# Interface mutations in a minibinder against a TetR-family regulator

One aspartate gives this binding site much of its character. It sits on a helix of the target, where arginines of the starting binder converge on its charge and a methionine rests beside it. Aromatic residues lie to one side, and leucines mixed with further acidic residues lie to the other. The target is the transcriptional regulator TetR C-terminal Firmicutes type domain-containing protein from an Erysipelotrichaceae bacterium, and the binder is a helical miniprotein of 72 residues.

Target sequence: MKTEHRLAETLKSLMSEVPLDSISVTMLSERCKINRQTFYYHFHDIYDLLTLVFLDESIPKAEEATNIKKLVKIIYAYYTSNKNFIDATLSSAGKELFQEFIYNICYQNILRFIEEIIESKKLKPNDRKTIARFYALAYSNSIVYYLSTYKTKSLEGLMNCFCFEDEDNLKKAVRNFAKIRRK

Starting binder sequence: MAVRLALRLAEMALRLYRKASRAGGREGRRFARKAQKLLRKLKAKGMFDDIFDVVEQQDDPELKRLVRAARQ

In silico complex, binder last:
């Protein structure tokens, strides 16, 4: 196993036990049975390591989602499966790393949903990205706000944050943009 | 403090290139390969589109050059 991966898994394990701010390079290195010089060979600080963790992280079954609300449910299942790690991240300076991770998951999948809408073929690639970015910002920020703000969490509670969202709104946005771009 | 994944990864790659220049030789090549690996991960994840606007707003010419070069 590569040292980088060992360090990443050890960090995730430690974050399930103590706050991220309490985790030192010394503590991490001792748990991994490496010296501090080996850590600094790979990383400047703990947040560099956490960044690599999120770069390599994936959400199981996210690509199977057929619409945004199903994607939100899958993201929530991922949260519950990784609750201690994510909660530790959300209560730390690393909150923005998780925010960007969720944004990218939303963006990639919403872009795929847009490309499956027939009317999107009338749009340029950048127009499709513009719509995807709008929805990805809204959904990812709302998800992270819910997860970081509410003490008692549930799938129902999270989905209530989006109860006013019609599944057809994405199609309407695509159709409206196609009308604006009509040449 | 807010940290963007793509920006932080680009900064990590830049720090590794700086280490490569300082170390030279075999050790320098190891640092450079690690930096290239991080940039390839950014490209594979499609993150350069998102980072480009952010990096162009930074006052860091070296970072701008790195991201521009790696985008290609």
């Amino acid at each position: 196993m590569k040292t980088e991966h060992r360090l990443a898994e050890t960090l995730k394990s430690l974050m399930s036990e103590v706050p991220l701010d309490s985790i030192s390079v010394t503590m991490l290195s001792e748990r991994c049975k490496i010296n501090r010089q080996t850590f600094y060979y790979h990383f400047h600080d703990i947040y560099d390591l956490l960044t690599l963790v999120f770069l390599d992280e994936s959400i199981p079954k996210a690509e199977e989602a057929t619409n945004i609300k199903k994607l939100v449910k899958i993201i929530y299942a991922y949260y519950t499966s990784n609750k201690n790690f994510i909660d530790a991240t959300l209560s730390s300076a690393g909150k923005e790393l998780f925010q960007e991770f969720i944004y990218n998951i939303c963006y990639q999948n919403i872009l795929r949903f847009i490309e499956e809408i027939i009317e999107s073929k009338k749009l340029k690639p950048n127009d499709r990205k513009t719509i995807a970015r709008f929805y990805a910002l809204a959904y990812s920020n709302s998800i992270v706000y819910y997860l970081s703000t509410y003490k008692t969490k549930s799938l129902e509670g999270l989905m209530n944050c989006f109860c006013f969202e019609d599944e057809d709104n994405l199609k309407k946005a695509v159709r409206n943009f196609a009308k604006i771009r009509r040449k | 403090m807010a940290v963007r994944l793509a920006l932080r990864l680009a900064e990590m790659a830049l720090r590794l290139y700086r280490k490569a220049s300082r170390a030279g030789g075999r050790e320098g090549r190891r640092f450079a390969r690690k930096a290239q690996k991080l940039l390839r991960k950014l490209k594979a994840k499609g993150m350069f589109d998102d980072i480009f606007d952010v990096v162009e707003q930074q006052d860091d010419p070296e970072l701008k050059r790195l991201v521009r070069a790696a985008r290609q």

All structures and binding effects described here are predicted by computation, and none is an experimental observation. Each mutant is compared with the parent sequence, meaning the best design up to that point. Residues belong to the binder unless they are identified as the target's.

## R15→H/R30→T/D50→S

R15, on helix 1, forms a salt bridge with that central aspartate, target D48, and lies against target H44. R30 on helix 2 grazes target Y41, while D50 on helix 3 rests on target Y103.

The mutant comes out behind in the prediction and is set aside. It cannot be placed on the target with confidence, so its contacts are unknown. Histidine, shorter than arginine and mostly uncharged, may fail to pair with target D48, but the other mutations could also contribute.

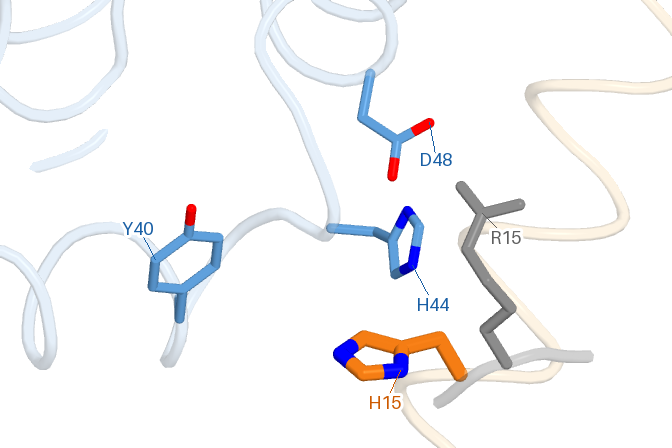
R15→H near target Y40, H44 and D48, with the old side chain in gray, the new one in orange and the target's residues in blue. Here and below, any dashes link polar atoms that lie close in one sampled model; the description keeps to bonds found in a majority of the models.

## A2→V/K37→R

A2, in the N-terminal loop, makes only glancing contact with target E96. K37 on helix 2 holds its positive charge close to that of target K2.

Computed binding is essentially unchanged, and the parent sequence stays. V2 finds no lasting partner, and R37 keeps the same unfavorable neighbor. Exchanging one basic residue for another presumably leaves any repulsion in place.

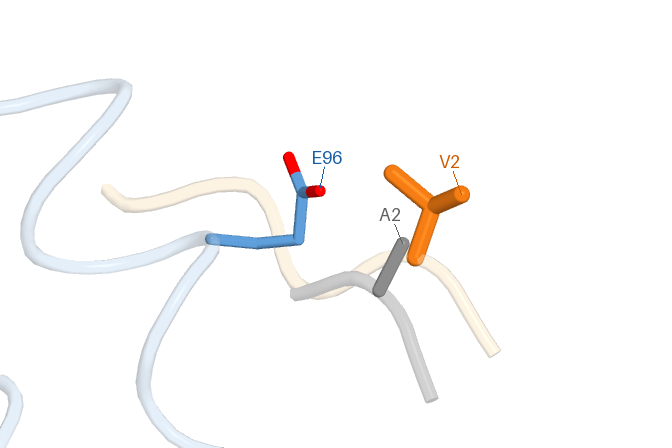
A2→V beside target E96.

## A6→P/L9→V

Both positions are on helix 1. A6 has no consistent contact with the target, whereas L9 lies against target T51 and L55.

The result is a predicted gain, and both mutations enter the parent sequence. P6 brushes target E100, and the smaller V9 retains target L55. Elsewhere, L5 loses target T51 and the K45 backbone gains a hydrogen bond to target N104. Proline is often accommodated in the first turn of a helix, and the pair may let this helix settle differently against the target.

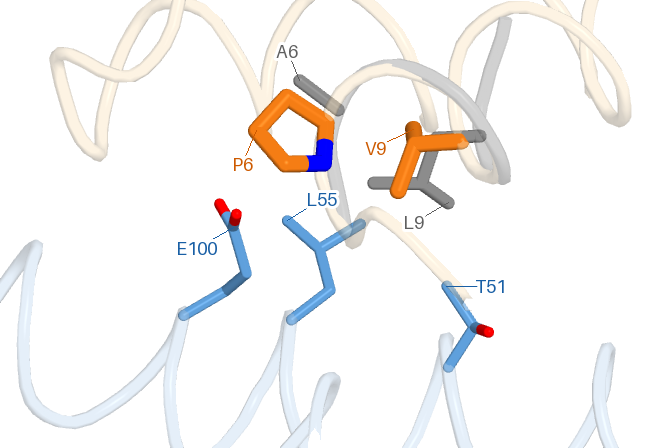
L9→V and A6→P with target T51, L55 and E100.

## M12→F/F31→L

M12 on helix 1 fits among target F43, D48 and T51. On helix 2, the ring of F31 meets target Y41.

Computed binding goes down, so neither mutation is kept. F12 still reaches target F43 and D48 but not T51, which L5 now touches again. L31 has no stable contact. A rigid ring may fit position 12 less well than flexible methionine, and leucine lacks the flat face that position 31 had offered to the tyrosine.

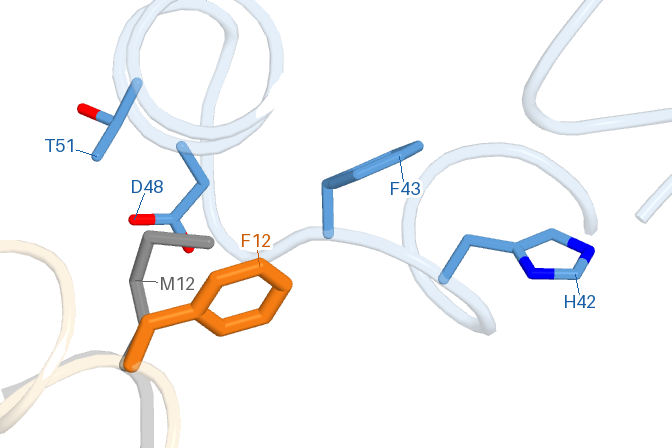
M12→F among target H42, F43, D48 and T51.

## F31→H/L42→A

These mutations are both on helix 2, where F31 leans on target Y41 and L42 only skims target L55.

The predicted effect is positive, and the mutant becomes the parent sequence. H31 preserves the contact with target Y41 that leucine lost, suggesting that a ring suits this position. A42 remains at the margin of target L55, but M47 now lies against that leucine, perhaps using the freed space. K45 gains a hydrogen bond to the backbone of target D56, while some contacts lapse, including that of R15 with target H44. The contributions of the two mutations cannot be separated here.

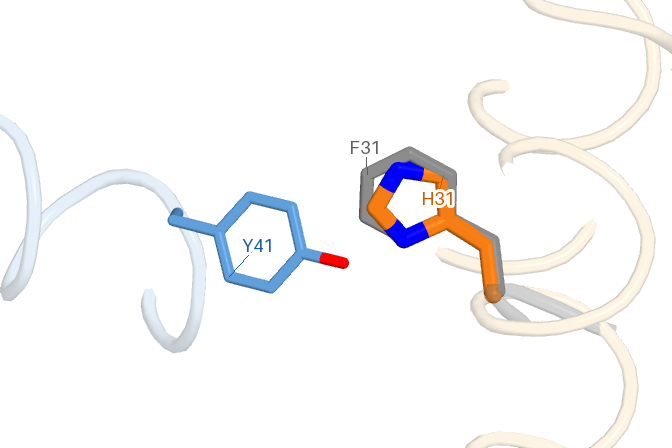
F31→H next to target Y41.

## A2→H/L16→H/K34→L

Neither A2 in the N-terminal loop nor L16 on helix 1 engages the target steadily. K34 on helix 2 donates a hydrogen bond to target H42.

This combination is predicted to be advantageous and is carried forward. H2 remains without a partner, but H16 lies against target H42 and hydrogen bonds to its backbone. L34 trades the lysine's polar contact for packing against target Y41 and H42. Better coverage of this aromatic patch from both helices is a plausible explanation.

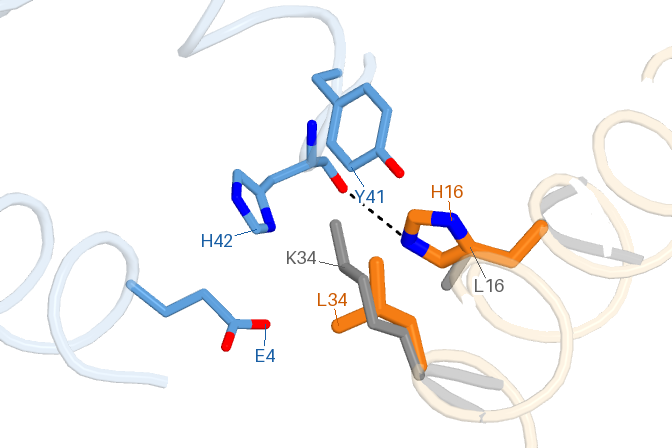
K34→L and L16→H with target E4, Y41 and H42.

## L5→Q/K19→R/K45→V

L5, at the start of helix 1, touches target E100 and bonds to it through its own backbone. Further along, K19 hydrogen bonds to the backbone of target Y40 and Y41. K45 on helix 2 uses its side chain to bond to the backbone of target L55, D56 and E57, and its own backbone to reach target N104 and Q108.

A large predicted loss follows, and the mutant is discarded. Q5 lies against target L97 and E100, and R19 keeps the lysine's hydrogen bonds. V45, however, retains only its backbone bond to target Q108. A valine side chain cannot donate to carbonyl oxygens, which makes it a likely contributor, although a polar residue at position 5 may also be costly.

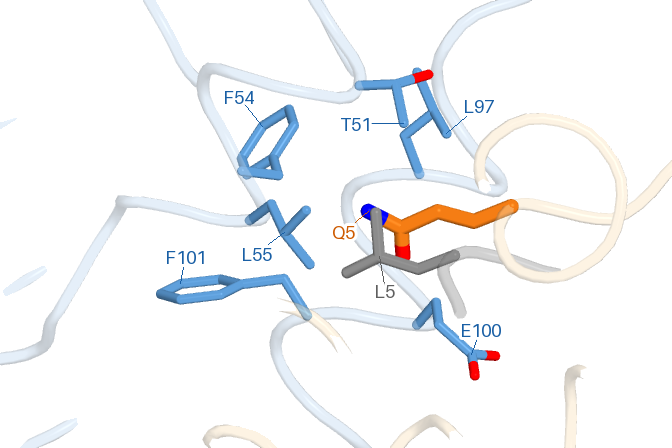
L5→Q among target T51, F54, L55, L97, E100 and F101.

## M1→S/R4→E/L5→E/L34→I

At the N-terminus, M1 grazes target E96, while R4 and L5 both rest on target E100. L34 on helix 2 covers target Y41 and H42.

Computed binding goes down sharply, leaving the parent sequence as it was. S1 stays marginal, the binder's new E4 has no steady contact, and E5 sits against target L97 and E100. Placing carboxylates near target E96 and E100 probably causes repulsion. In addition, I34 only brushes the aromatic patch, so the penalty may arise in more than one place.

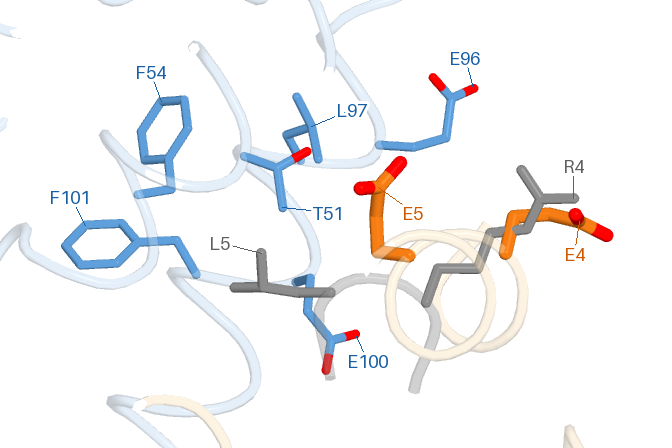
L5→E and R4→E with target T51, F54, E96, L97, E100 and F101.

## M1→S/S21→A/K37→D/L66→V

The binder's M1 lightly touches target E96, and K37 on helix 2 lies against the target's own M1. S21 on helix 1 and L66 on helix 4 make no sustained contact.

The mutant comes out ahead in the prediction, and all four mutations are retained. S1 skims target A93, and the other new residues have no steady partner, so their direct contacts do not explain the result. H2 now rests on target E96, and V3 and L5 on target L97, which may reflect a better seated N-terminus. D37 also removes a positive charge that lay near target K2 in the starting design.

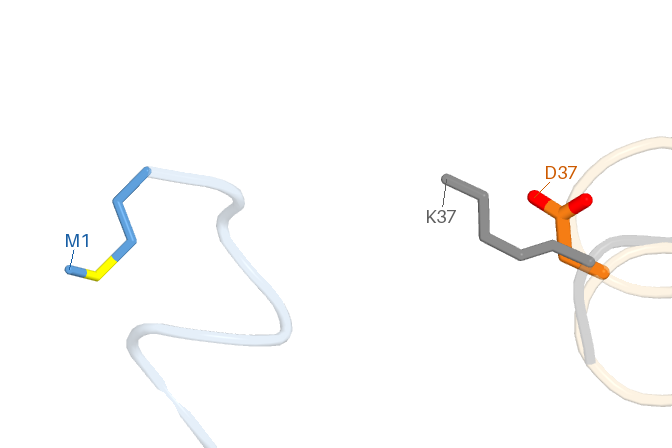
K37→D near target M1.

## K41→R/E56→M/R65→A

K41 on helix 2 lies along target L55 and D56 and forms a salt bridge with the latter. E56 on helix 3 and R65 on helix 4 have no regular contact with the target.

Computed binding goes up, and this mutant replaces the parent sequence. R41 bridges target E4 and D56, as the broad guanidinium group of arginine is well suited to do. V3 also gains a backbone-to-backbone hydrogen bond with target A93. The added charge pairing is a reasonable explanation, although M56 and A65, still off the interface, could act through the binder's fold.

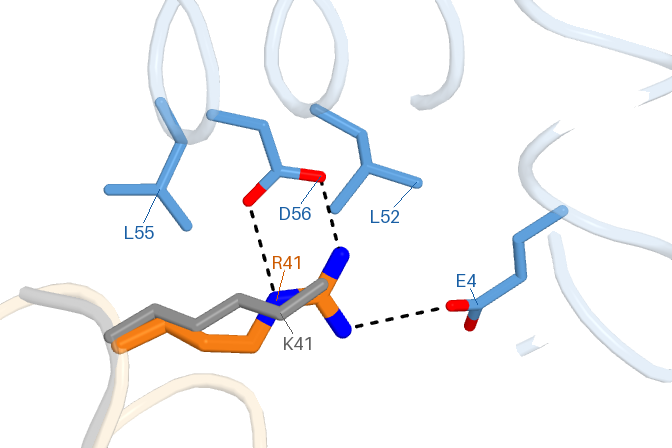
K41→R with target E4, L52, L55 and D56.

## R4→V/G46→T

R4 in the N-terminal loop now forms a salt bridge with target E100. G46, in the turn after helix 2, hydrogen bonds through its backbone to target Q108.

The pair is predicted to be severely damaging and is not adopted. V4 touches target E100 and bonds to it through the backbone, but the charge pairing is gone, and V3 loses target Y47 and A93. T46 gives up the hydrogen bond and merely grazes target N104, Y107 and Q108. Both a displaced N-terminus and a crowded turn could be responsible.

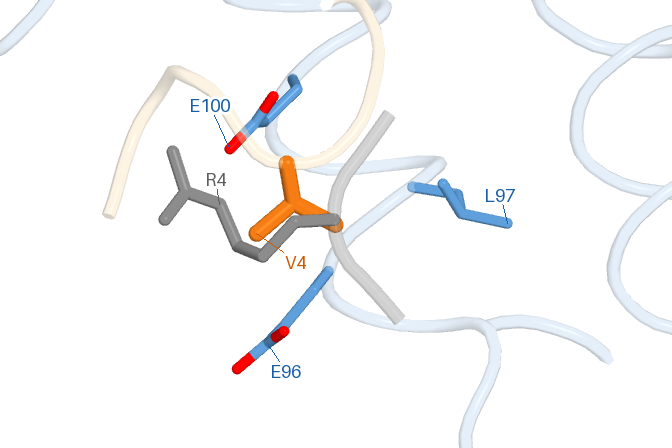
R4→V beside target E96, L97 and E100.

## R30→F/G46→S

R30 on helix 2 is at the fringe of target Y41, and the backbone of G46 links the turn to target Q108.

The predicted effect is strongly negative, and the parent sequence is retained. The new contacts alone would not suggest this: F30 lies against target M1 and Y41, and S46 keeps the bond to target Q108 while adding packing. Elsewhere, however, E27 loses its hydrogen bond to target Y41, as does V3 to target A93. The phenyl ring may disturb E27, or the turn may need a backbone shape that glycine adopts most easily.

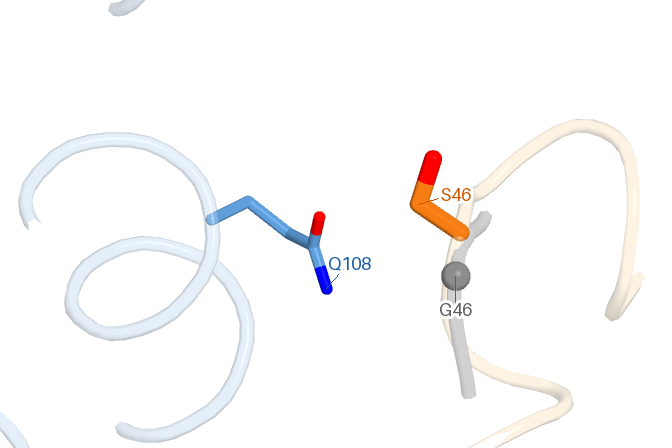
G46→S next to target Q108.

## R4→I/K19→R/A42→L

R4 in the loop pairs with target E100, and K19 on helix 1 bonds to the backbone of target Y40 and Y41. A42 on helix 2, here reverting to leucine, just reaches target L55.

This mutant shows a predicted loss and is dropped. R19 preserves the hydrogen bonds and adds packing on target Y41, while L42 remains peripheral. I4 meets target E96 and bonds to target E100 through its backbone, without a salt bridge. As with valine at position 4, V3 loses target Y47 and A93, which suggests that the arginine helps to position the loop.

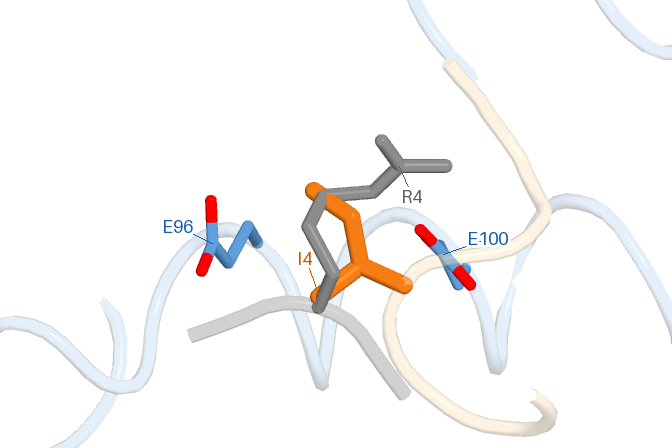
R4→I with target E96 and E100.

## K19→D/L34→T

Both residues face the aromatic patch. K19 reaches the backbone of target Y40 and Y41 from helix 1, and L34 covers target Y41 and H42 from helix 2.

The mutant comes out far behind in the prediction and is not carried forward. D19 has no lasting contact, T34 only brushes target E4, and E27 loses its bond to target Y41. Aspartate is short and cannot donate to backbone carbonyls. Threonine, like isoleucine earlier, branches close to the backbone and seems to lack the reach of leucine.

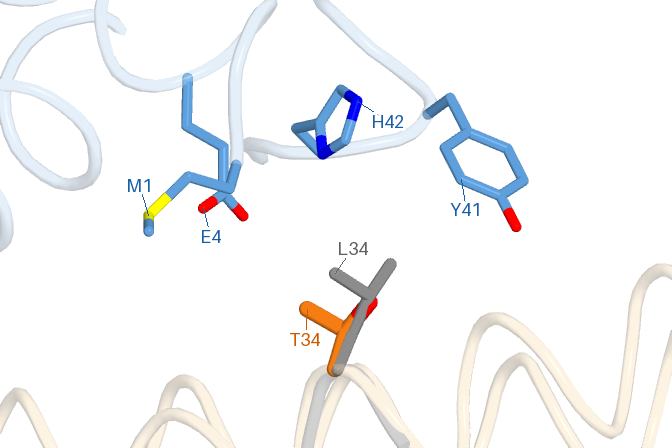
L34→T among target M1, E4, Y41 and H42.

## R8→Q/K45→R

R8 on helix 1 forms salt bridges with target D45 and D48 and lies across target Y47 and T51. K45 on helix 2 bonds to the backbone of target D56 and E57, and through its own backbone to target N104.

Computed binding goes down, and the parent sequence stands. Q8 keeps the packing but offers only a hydrogen bond to target D48 in place of the salt bridges. R45 retains most of the lysine's contacts, shifting from the backbone of target E57 to that of target L55. The lost charge at position 8 is the more evident cause, though it is not tested alone.

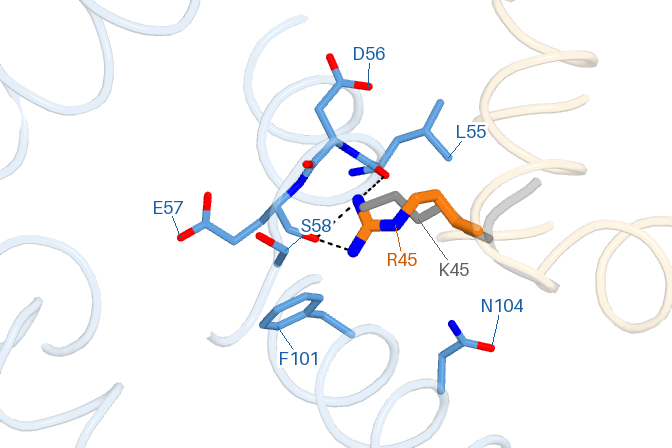
K45→R with target L55, D56, E57, S58, F101 and N104.

## The final design

The best design is the parent sequence established by K41→R/E56→M/R65→A. It also carries A6→P/L9→V, F31→H/L42→A, A2→H/L16→H/K34→L and M1→S/S21→A/K37→D/L66→V. It comes out far ahead of the starting binder in the prediction, and its interface is modelled with confidence.

Final binder sequence: SHVRLPLRVAEMALRHYRKAARAGGREGRRHARLAQDLLRRAKAKGMFDDIFDVVMQQDDPELKAVVRAARQ

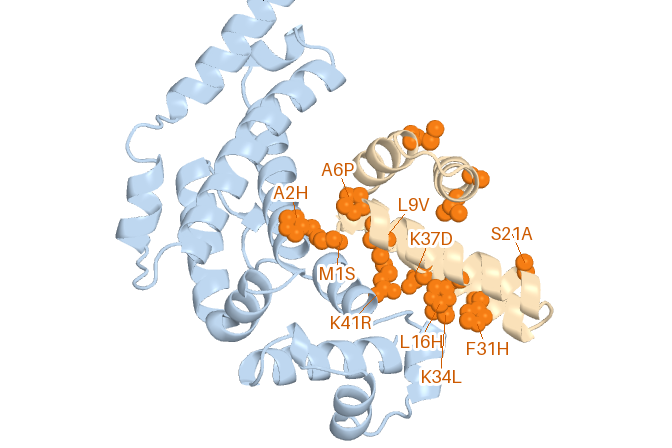
The whole final complex, with the target in pale blue, the binder in pale orange and side chains that differ from the start as orange spheres.

## What the target asks of a binder

Because the mutations come in groups, preferences at single positions are inferences. The predictions favor arginines facing the target's acidic residues: R4 at target E100, R8 at target D45 and D48, R15 at target D48, and R41 between target E4 and D56. D49 supplies the opposite pairing with target K129. Among these charges, nonpolar side chains provide the packing, with V3 and L5 on target L97, V9 and M47 on target L55, and a flexible M12 between target F43 and T51.

At the aromatic patch around target Y41 and H42, the favored design has histidines at positions 16 and 31, leucine at 34 and a hydrogen bond from E27. Exposed target backbone is met by long donors, K19 and K45, and the turn at position 46 keeps its glycine.

The predictions argue against removing the positive charge at positions 4, 8, 15, 19 or 45, and particularly against acidic residues near target E100 or at position 19. They also disfavor designs with a polar residue at position 5, a β-branched residue at 34, or a side chain added at 46.